Scientist: The target is a bacterial DUF4148 domain-containing protein, with this sequence: MKSTTYSLTRKTLILAGLIAATLGAVTAEAGPGRYRFNQDNAPGWTLMAPAERSEFQTKMRSAKTYGDCKATQAEHHMAMEARAKEKGVTLLAPRNNACDQMKARGFIK

The starting binder is this nanobody: QVQLVESGGGLVQPGRSLRLSCAASGYTFSKSSTAWYRQAPGKQRELVASIFLSGSTSYADSVKGRFTISRDNGKNTVYLQMNSLKPEDTAVYYCNVGPRPYWGQGTQVTVSS

Backbone model:
Amino acid sequence: MKSTTYSLTRKTLILAGLIAATLGAVTAEAGPGRYRFNQDNAPGWTLMAPAERSEFQTKMRSAKTYGDCKATQAEHHMAMEARAKEKGVTLLAPRNNACDQMKARGFIK
Amino acid sequence: QVQLVESGGGLVQPGRSLRLSCAASGYTFSKSSTAWYRQAPGKQRELVASIFLSGSTSYADSVKGRFTISRDNGKNTVYLQMNSLKPEDTAVYYCNVGPRPYWGQGTQVTVSS
Repeated sequence: MKSTTYSLTRKTLILAGLIAATLGAVTAEAGPGRYRFNQDNAPGWTLMAPAERSEFQTKMRSAKTYGDCKATQAEHHMAMEARAKEKGVTLLAPRNNACDQMKARGFIK
Repeated sequence: QVQLVESGGGLVQPGRSLRLSCAASGYTFSKSSTAWYRQAPGKQRELVASIFLSGSTSYADSVKGRFTISRDNGKNTVYLQMNSLKPEDTAVYYCNVGPRPYWGQGTQVTVSS
């Protein structure tokens, strides 16, 4: 039961993670802004029209640093709070923070 | 309450330059990210250039090296310097502040021989 996982985890730990970085997959992965936005990571996703979602995604993907990402996210969150108030609905917090995930996955610094 | 006025568009030949301006009243550019967008007939509006609160900038790939966004906090004005204009740059250009949904009338840029 446990013995099979031992050899896989040790070998894949060293080889798999670094190979992707050396193949230029990072540059192909950086195929710009491929972090995917949805209702679980974007405040007010369901309050946005399709064109607004596209503009939001482009703006978030254009941030180069975590600080710029967080500032953009905060601006968006404020706008969605105002829209939710206008519509008489409660704005639910997303399950995931897109800026945290983008940083953890290497899309931003 | 917030008013944005774009200006500086016109008809120009390919290879020429234009400088667009966005003047604001009712808010301060230095306290918000700002951006220029454009919309060509029959196409979706696209982000052209952004200037973040930090002062860093970002550009669409189609305009990198040709367009420059800048901010003059003393005049409360944002600019888009557009060099080496091409026919595909023909569009109505809009400025925008943060994620606000308000869009002015824009300024028409036409690049044609």

What is the site like?

Colleague: It is mostly helical. With both chains numbered sequentially, not by an antibody scheme, the target presents E55, T58, K59 and S62 on one helical stretch, A63 to T65 in a loop, and D68, E75, H76 and A79 on the helix beyond. Every structure and binding effect we discuss is computed, not measured.

Scientist: Each step modifies the best design so far. The first is G98->N in CDR3, where the glycine backbone hydrogen-bonds to target K59. Is that predicted to strengthen or weaken binding?

Colleague: To weaken it, so G98 stays. The variant has no reliable docked position. Glycine may allow a backbone shape or close approach that asparagine cannot.

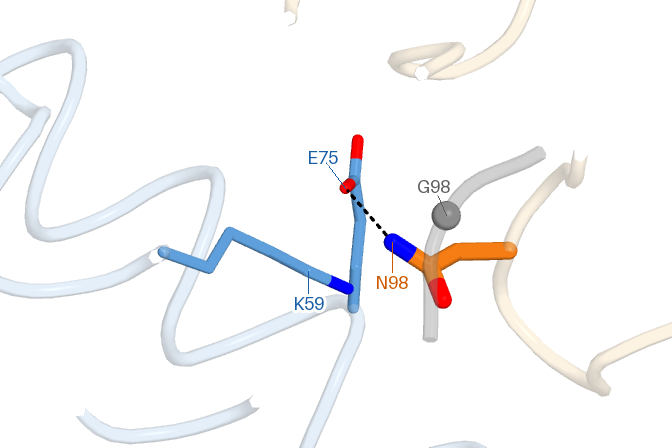
G98->N near target K59 and E75, with the old side chain gray, the new one orange and target residues blue, as in all close-ups. These views use one predicted model apiece and draw its polar contacts as dashes; the text follows the consensus of the predictions, so the two can differ.

Scientist: Binder S58, in CDR2, rests against target S62 and hydrogen-bonds to its backbone. Would you expect S58->L to loosen the hold?

Colleague: Yes, the predicted hold loosens, and the placement becomes uncertain. Leucine adds bulk and has no hydroxyl for that bond, and either could matter.

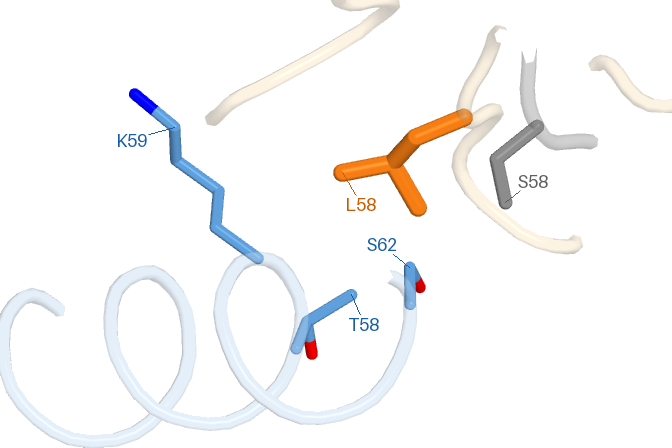
S58->L with target T58, K59 and S62.

Scientist: Then S58->D replaces the same serine beside target S62. True or false: predicted binding changes very little.

Colleague: False; it deteriorates, again without a dependable pose. Aspartate is polar but normally cannot donate a hydrogen bond to a backbone carbonyl, so polarity alone seems insufficient. The serine stays.

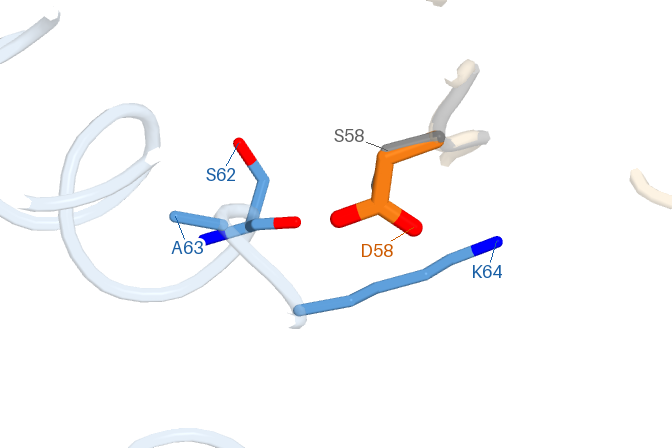
S58->D overlaid on the earlier pose, with target S62, A63 and K64.

Scientist: Binder S50, also in CDR2, only grazes target S62. Does S50->T give the target a stronger partner?

Colleague: Yes, a stronger one in the prediction, and it becomes the best design so far. T50 lightly touches target K59 as well as S62. Threonine keeps the hydroxyl and adds a methyl, which may fill a little space beside the lysine.

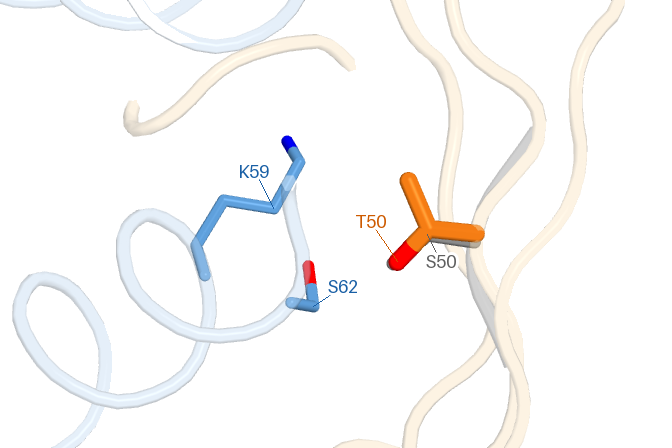
S50->T with target K59 and S62.

Scientist: In CDR2, F52 lies against target S62, A63 and D68. Is binding lower or higher after F52->H?

Colleague: Predicted to be much lower, with no convincing pose. Histidine's smaller, more polar ring probably covers that patch less well. F52 is retained.

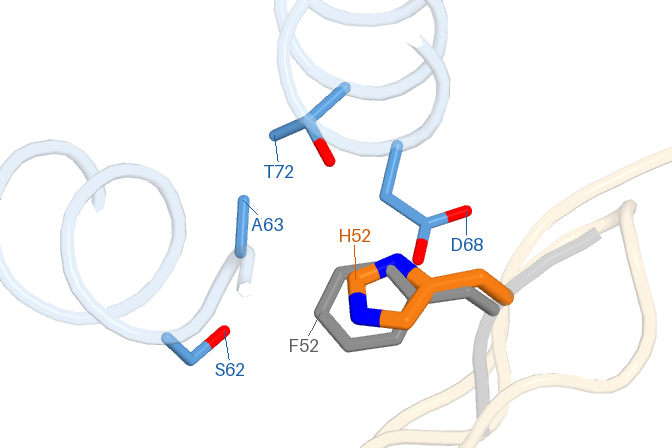
F52->H with target S62, A63, D68 and T72.

Scientist: S56, further along CDR2, hydrogen-bonds to target D68. What is S56->N likely to do to binding?

Colleague: Likely enhance it, so N56 joins T50 in the best design so far. The hydrogen bond to target D68 persists. The longer amide may reach the carboxylate at a better angle, though the contacts alone don't explain the gain.

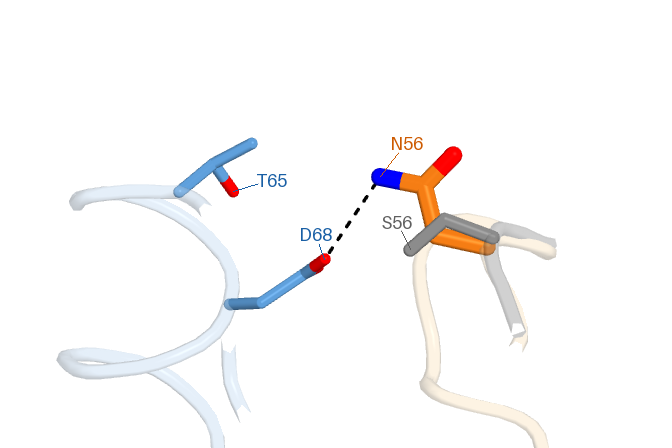
S56->N with target T65 and D68.

Scientist: Next is S33->Y/T50->Y. In this design, CDR1's S33 hydrogen-bonds to target K59 and E75, and T50 sits against K59. Is the pair predicted to strengthen or weaken binding?

Colleague: To weaken it greatly, and no trustworthy pose emerges. Large rings in place of small side chains plausibly crowd the area around target K59, but I can't apportion the blame.

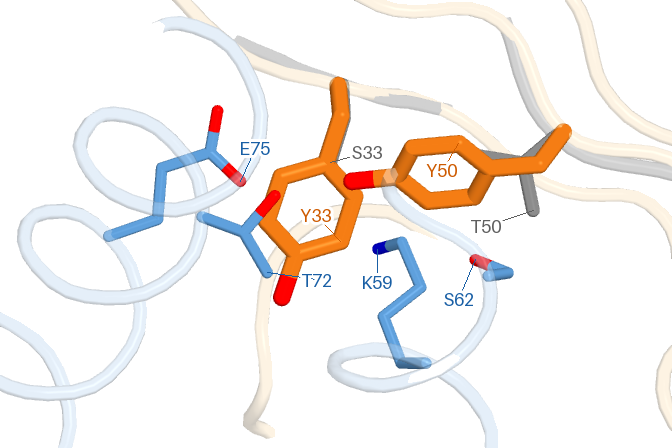
S33->Y/T50->Y overlaid on the earlier pose, with target K59, S62, T72 and E75.

Scientist: Would you expect N56->I, at the binder asparagine bonded to target D68, to loosen the hold?

Colleague: Yes, sharply in the model, leaving the docking unresolved. Serine and asparagine can both donate a hydrogen bond to the aspartate, whereas isoleucine offers it only hydrocarbon. This position appears to need a donor, and N56 stays.

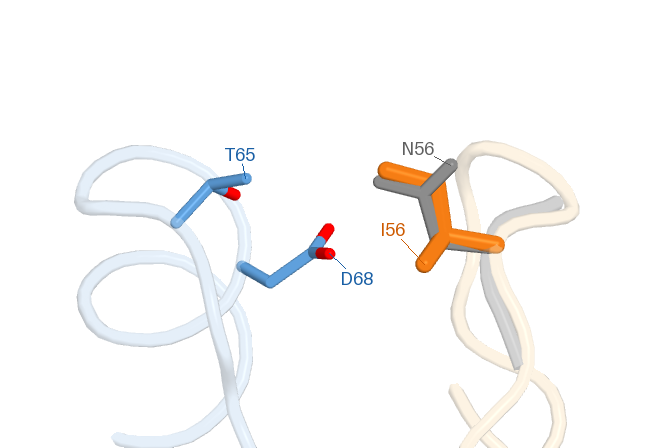
N56->I overlaid on the earlier pose, with target T65 and D68.

Scientist: Consider S33->T/S54->I. S33 bonds to target K59 and E75, and CDR2's S54 hydrogen-bonds to target D68. True or false: predicted binding hardly changes.

Colleague: False; it deteriorates badly, with no well-defined pose. Isoleucine removes a donor to the aspartate, while threonine keeps its hydroxyl but adds a branch that might not fit. Either or both could be responsible.

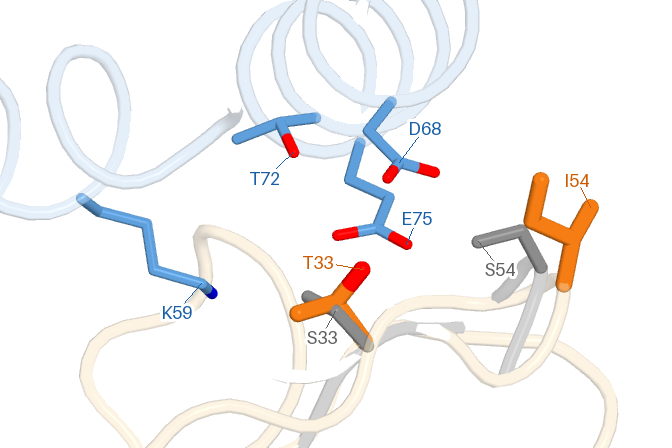
S33->T/S54->I overlaid on the earlier pose, with target K59, D68, T72 and E75.

Scientist: What about T50->E/F52->L? T50 leans on target K59, and F52 covers target S62, A63 and D68. Is that a stronger partner?

Colleague: No, a far weaker one by prediction, and its placement is unclear. Glutamate could in principle pair with the lysine, but it may be too long or costly to bury, and leucine gives up the flat aromatic face. The two effects can't be separated.

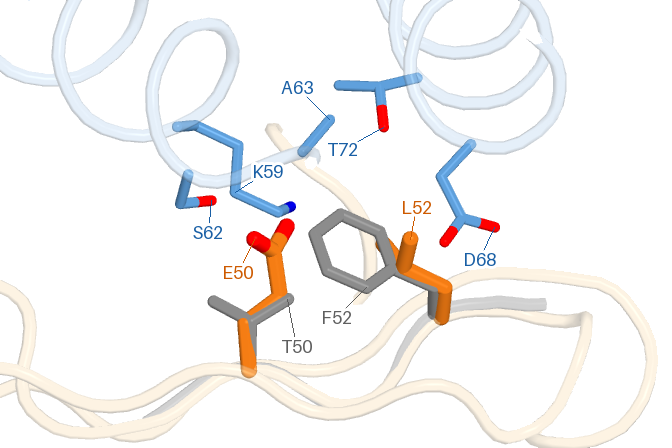
T50->E/F52->L overlaid on the earlier pose, with target K59, S62, A63, D68 and T72.

Scientist: In CDR1, S32 just brushes target E75, beside S33 with its bonds to target K59 and E75. Is binding lower or higher after S32->M/S33->Y?

Colleague: Far lower, as computed, and no pose is credible. Both variants containing Y33 fare badly, which suggests little room there, although neither tests it alone. The best design so far still carries only T50 and N56 as changes.

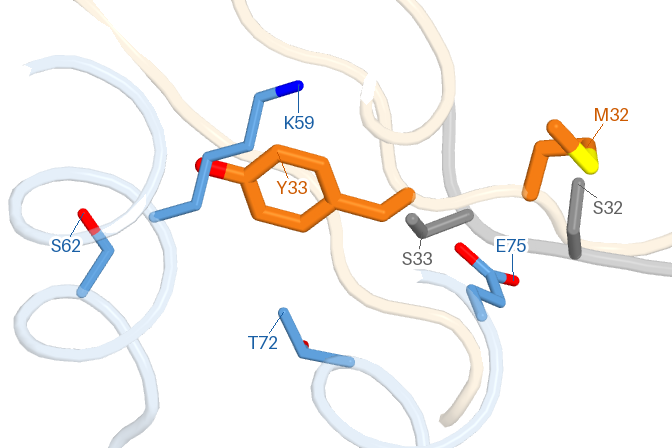
S32->M/S33->Y with target K59, S62, T72 and E75.

Scientist: CDR2's T57 now makes only slight contact with target K64. What is T57->A likely to do to binding?

Colleague: Likely nothing. A57 has no consistent contact with the target, so the threonine side chain probably contributes little. With no gain, T57 is kept.

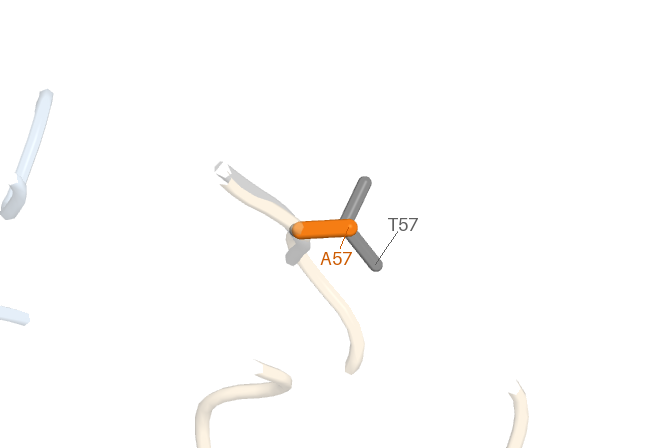
T57->A, with no target residue close enough to be drawn.

Scientist: Now F52->Y/P99->G. F52 covers target S62, A63 and D68, and CDR3's P99 lies against target E75. Is this predicted to strengthen or weaken binding?

Colleague: To strengthen it, and both substitutions enter the best design so far. Y52 keeps the ring's contacts, also meets target K59, and hydrogen-bonds to the backbone of K59 and A63. G99 only skims target K59 and A79.

Elsewhere, binder Y37 gains contact with target E55, L53 meets target A71, and the S54 backbone bonds to target D68. Binder S33 loses its bond to K59, and binder S58 loses its bond and close packing with S62. The tyrosine hydroxyl is an appealing explanation, but glycine may also let the binder settle differently, so neither earns sole credit.

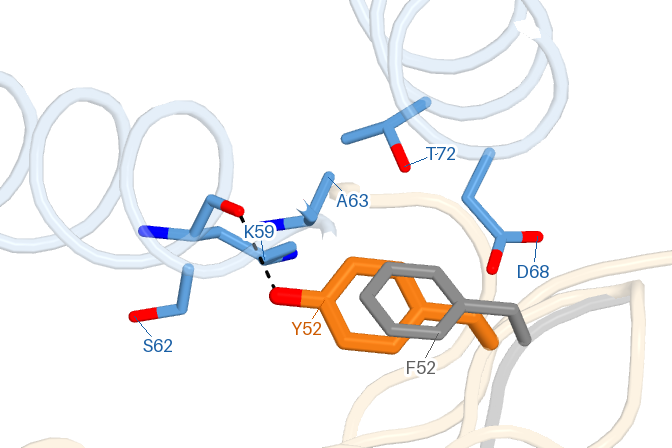
F52->Y with target K59, S62, A63, D68 and T72.

Scientist: Would you expect G99->L, replacing that glycine's light touch on target K59 and A79, to loosen the hold?

Colleague: Yes, it is predicted to loosen. L99 rests on target H76, and binder S33 regains its bond to target K59, so new contacts do not guarantee improvement. Perhaps leucine's bulk or lesser backbone freedom compromises the overall fit. G99 stays.

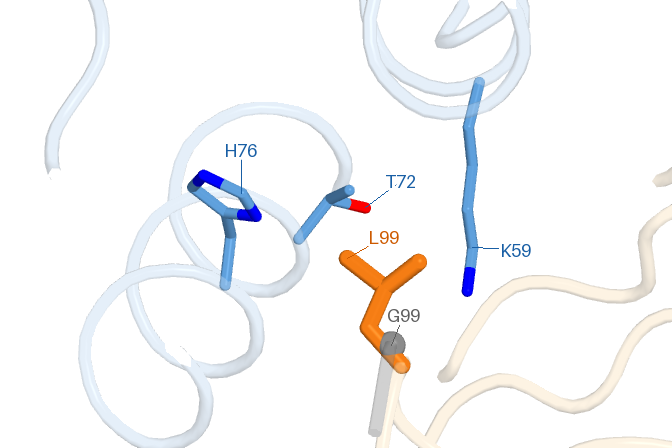
G99->L with target K59, T72 and H76.

Scientist: Binder S58 now only grazes target S62. True or false: S58->Y changes predicted binding very little.

Colleague: False; it deteriorates greatly. The binder adopts a different pose, with Y58 against target M78, A79 and A82. The ring may not be accommodated in the original arrangement, and the new contacts evidently don't compensate.

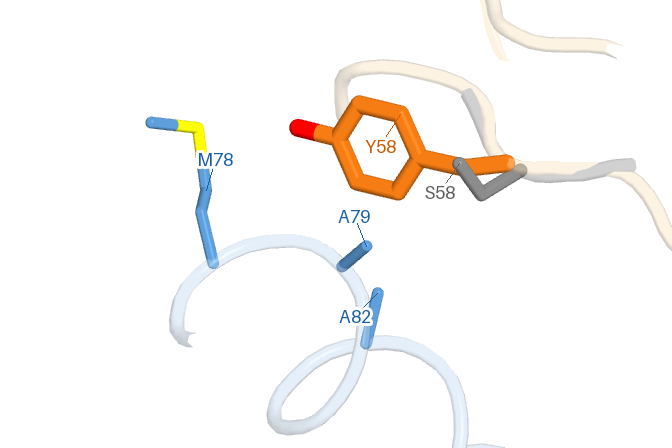
S58->Y with the old binder overlaid on the new pose, and target M78, A79 and A82.

Scientist: Binder Y52 bonds to the backbone of target K59 and A63 and lies across those residues, S62 and D68. Does Y52->H make a stronger partner?

Colleague: No, a much weaker one is predicted, with no settled pose. Histidine can hydrogen-bond, but probably lacks tyrosine's reach and coverage. It also loses to phenylalanine here, which points to a preference for a six-membered ring.

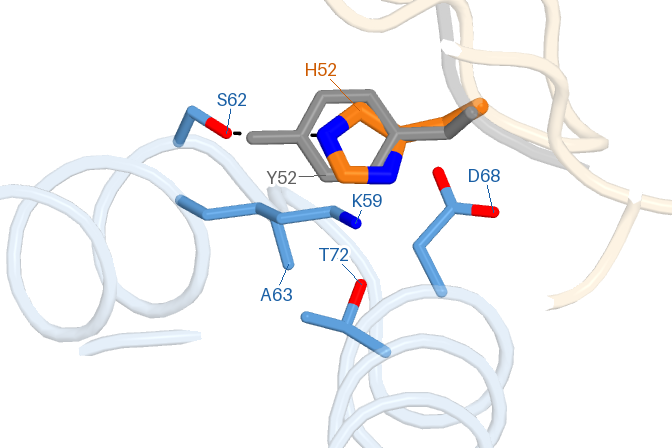
Y52->H with target K59, S62, A63, D68 and T72.

Scientist: Binder S33 bonds to target E75 through both side chain and backbone. Is binding lower or higher after S33->A?

Colleague: Much lower in the prediction, and the binder cannot be placed reliably. Alanine adds no bulk and essentially just removes the hydroxyl, so that group's bond to the glutamate looks important. S33 is retained.

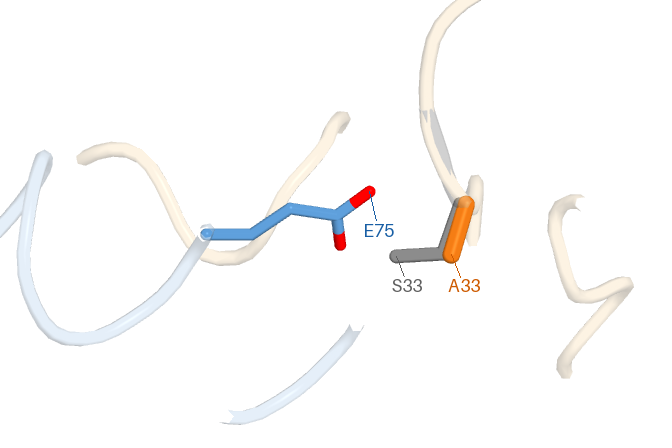
S33->A overlaid on the earlier pose, with target E75.

Scientist: And S58->A, at the binder serine that lightly touches target S62? What is that likely to do to binding?

Colleague: Likely diminish it, by a wide margin. A58 still grazes target S62, but binder Y52 loses its packing against target K59, and the S54 backbone loses its bond to target D68. Since smaller and larger replacements all do worse, serine may help position CDR2, though its own faint contact doesn't explain so large an effect.

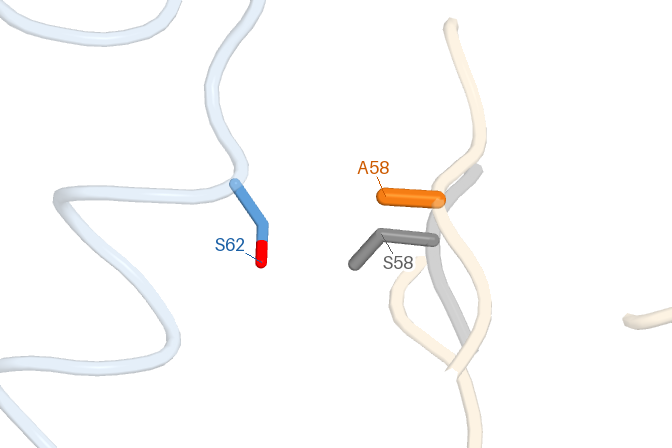
S58->A with target S62.

Scientist: Which design comes out best overall?

Colleague: The one carrying S50->T/F52->Y/S56->N/P99->G. It is predicted to bind far better than the start, with moderate confidence in the modelled interface.

Its sequence is: QVQLVESGGGLVQPGRSLRLSCAASGYTFSKSSTAWYRQAPGKQRELVATIYLSGNTSYADSVKGRFTISRDNGKNTVYLQMNSLKPEDTAVYYCNVGGRPYWGQGTQVTVSS

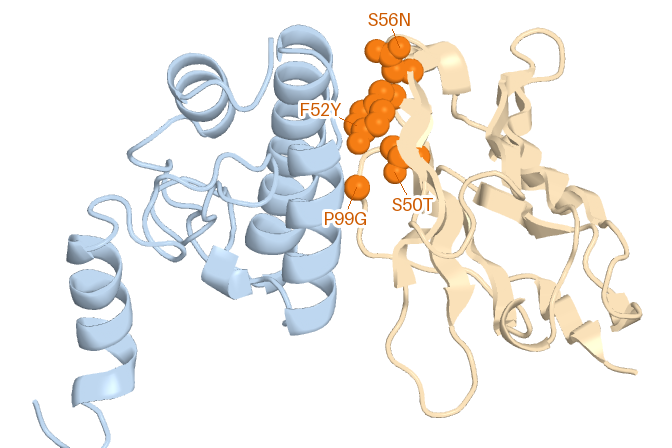
The final complex, with the target pale blue, the binder pale orange and side chains that differ from the start as orange spheres.

Scientist: So what does this target want from a binder?

Colleague: The predictions favor hydrogen-bond donors facing its acidic residues: binder S33 for target E75, and S54 and N56 for target D68. They favor a six-membered aromatic ring at binder position 52, with the best design's tyrosine covering target K59, S62, A63 and D68 and bonding to the backbone. Compact residues suit the surroundings: threonine at 50, serine at 58, and glycine at 98 and 99.

In the framework, binder R45 forms a salt bridge with target E55, while Y37, Q44 and L47 rest on the same helix, though none of these is varied. Binder T57 bonds to target K64 through its backbone, and its side chain seems dispensable.

The predictions argue against removing the donors at binder positions 33 and 56, putting histidine at 52, replacing S58, or enlarging 98 or 99. Bulky residues at 33 and 50 and a hydrophobic one at 54 also look unfavorable, though that evidence comes only from paired substitutions.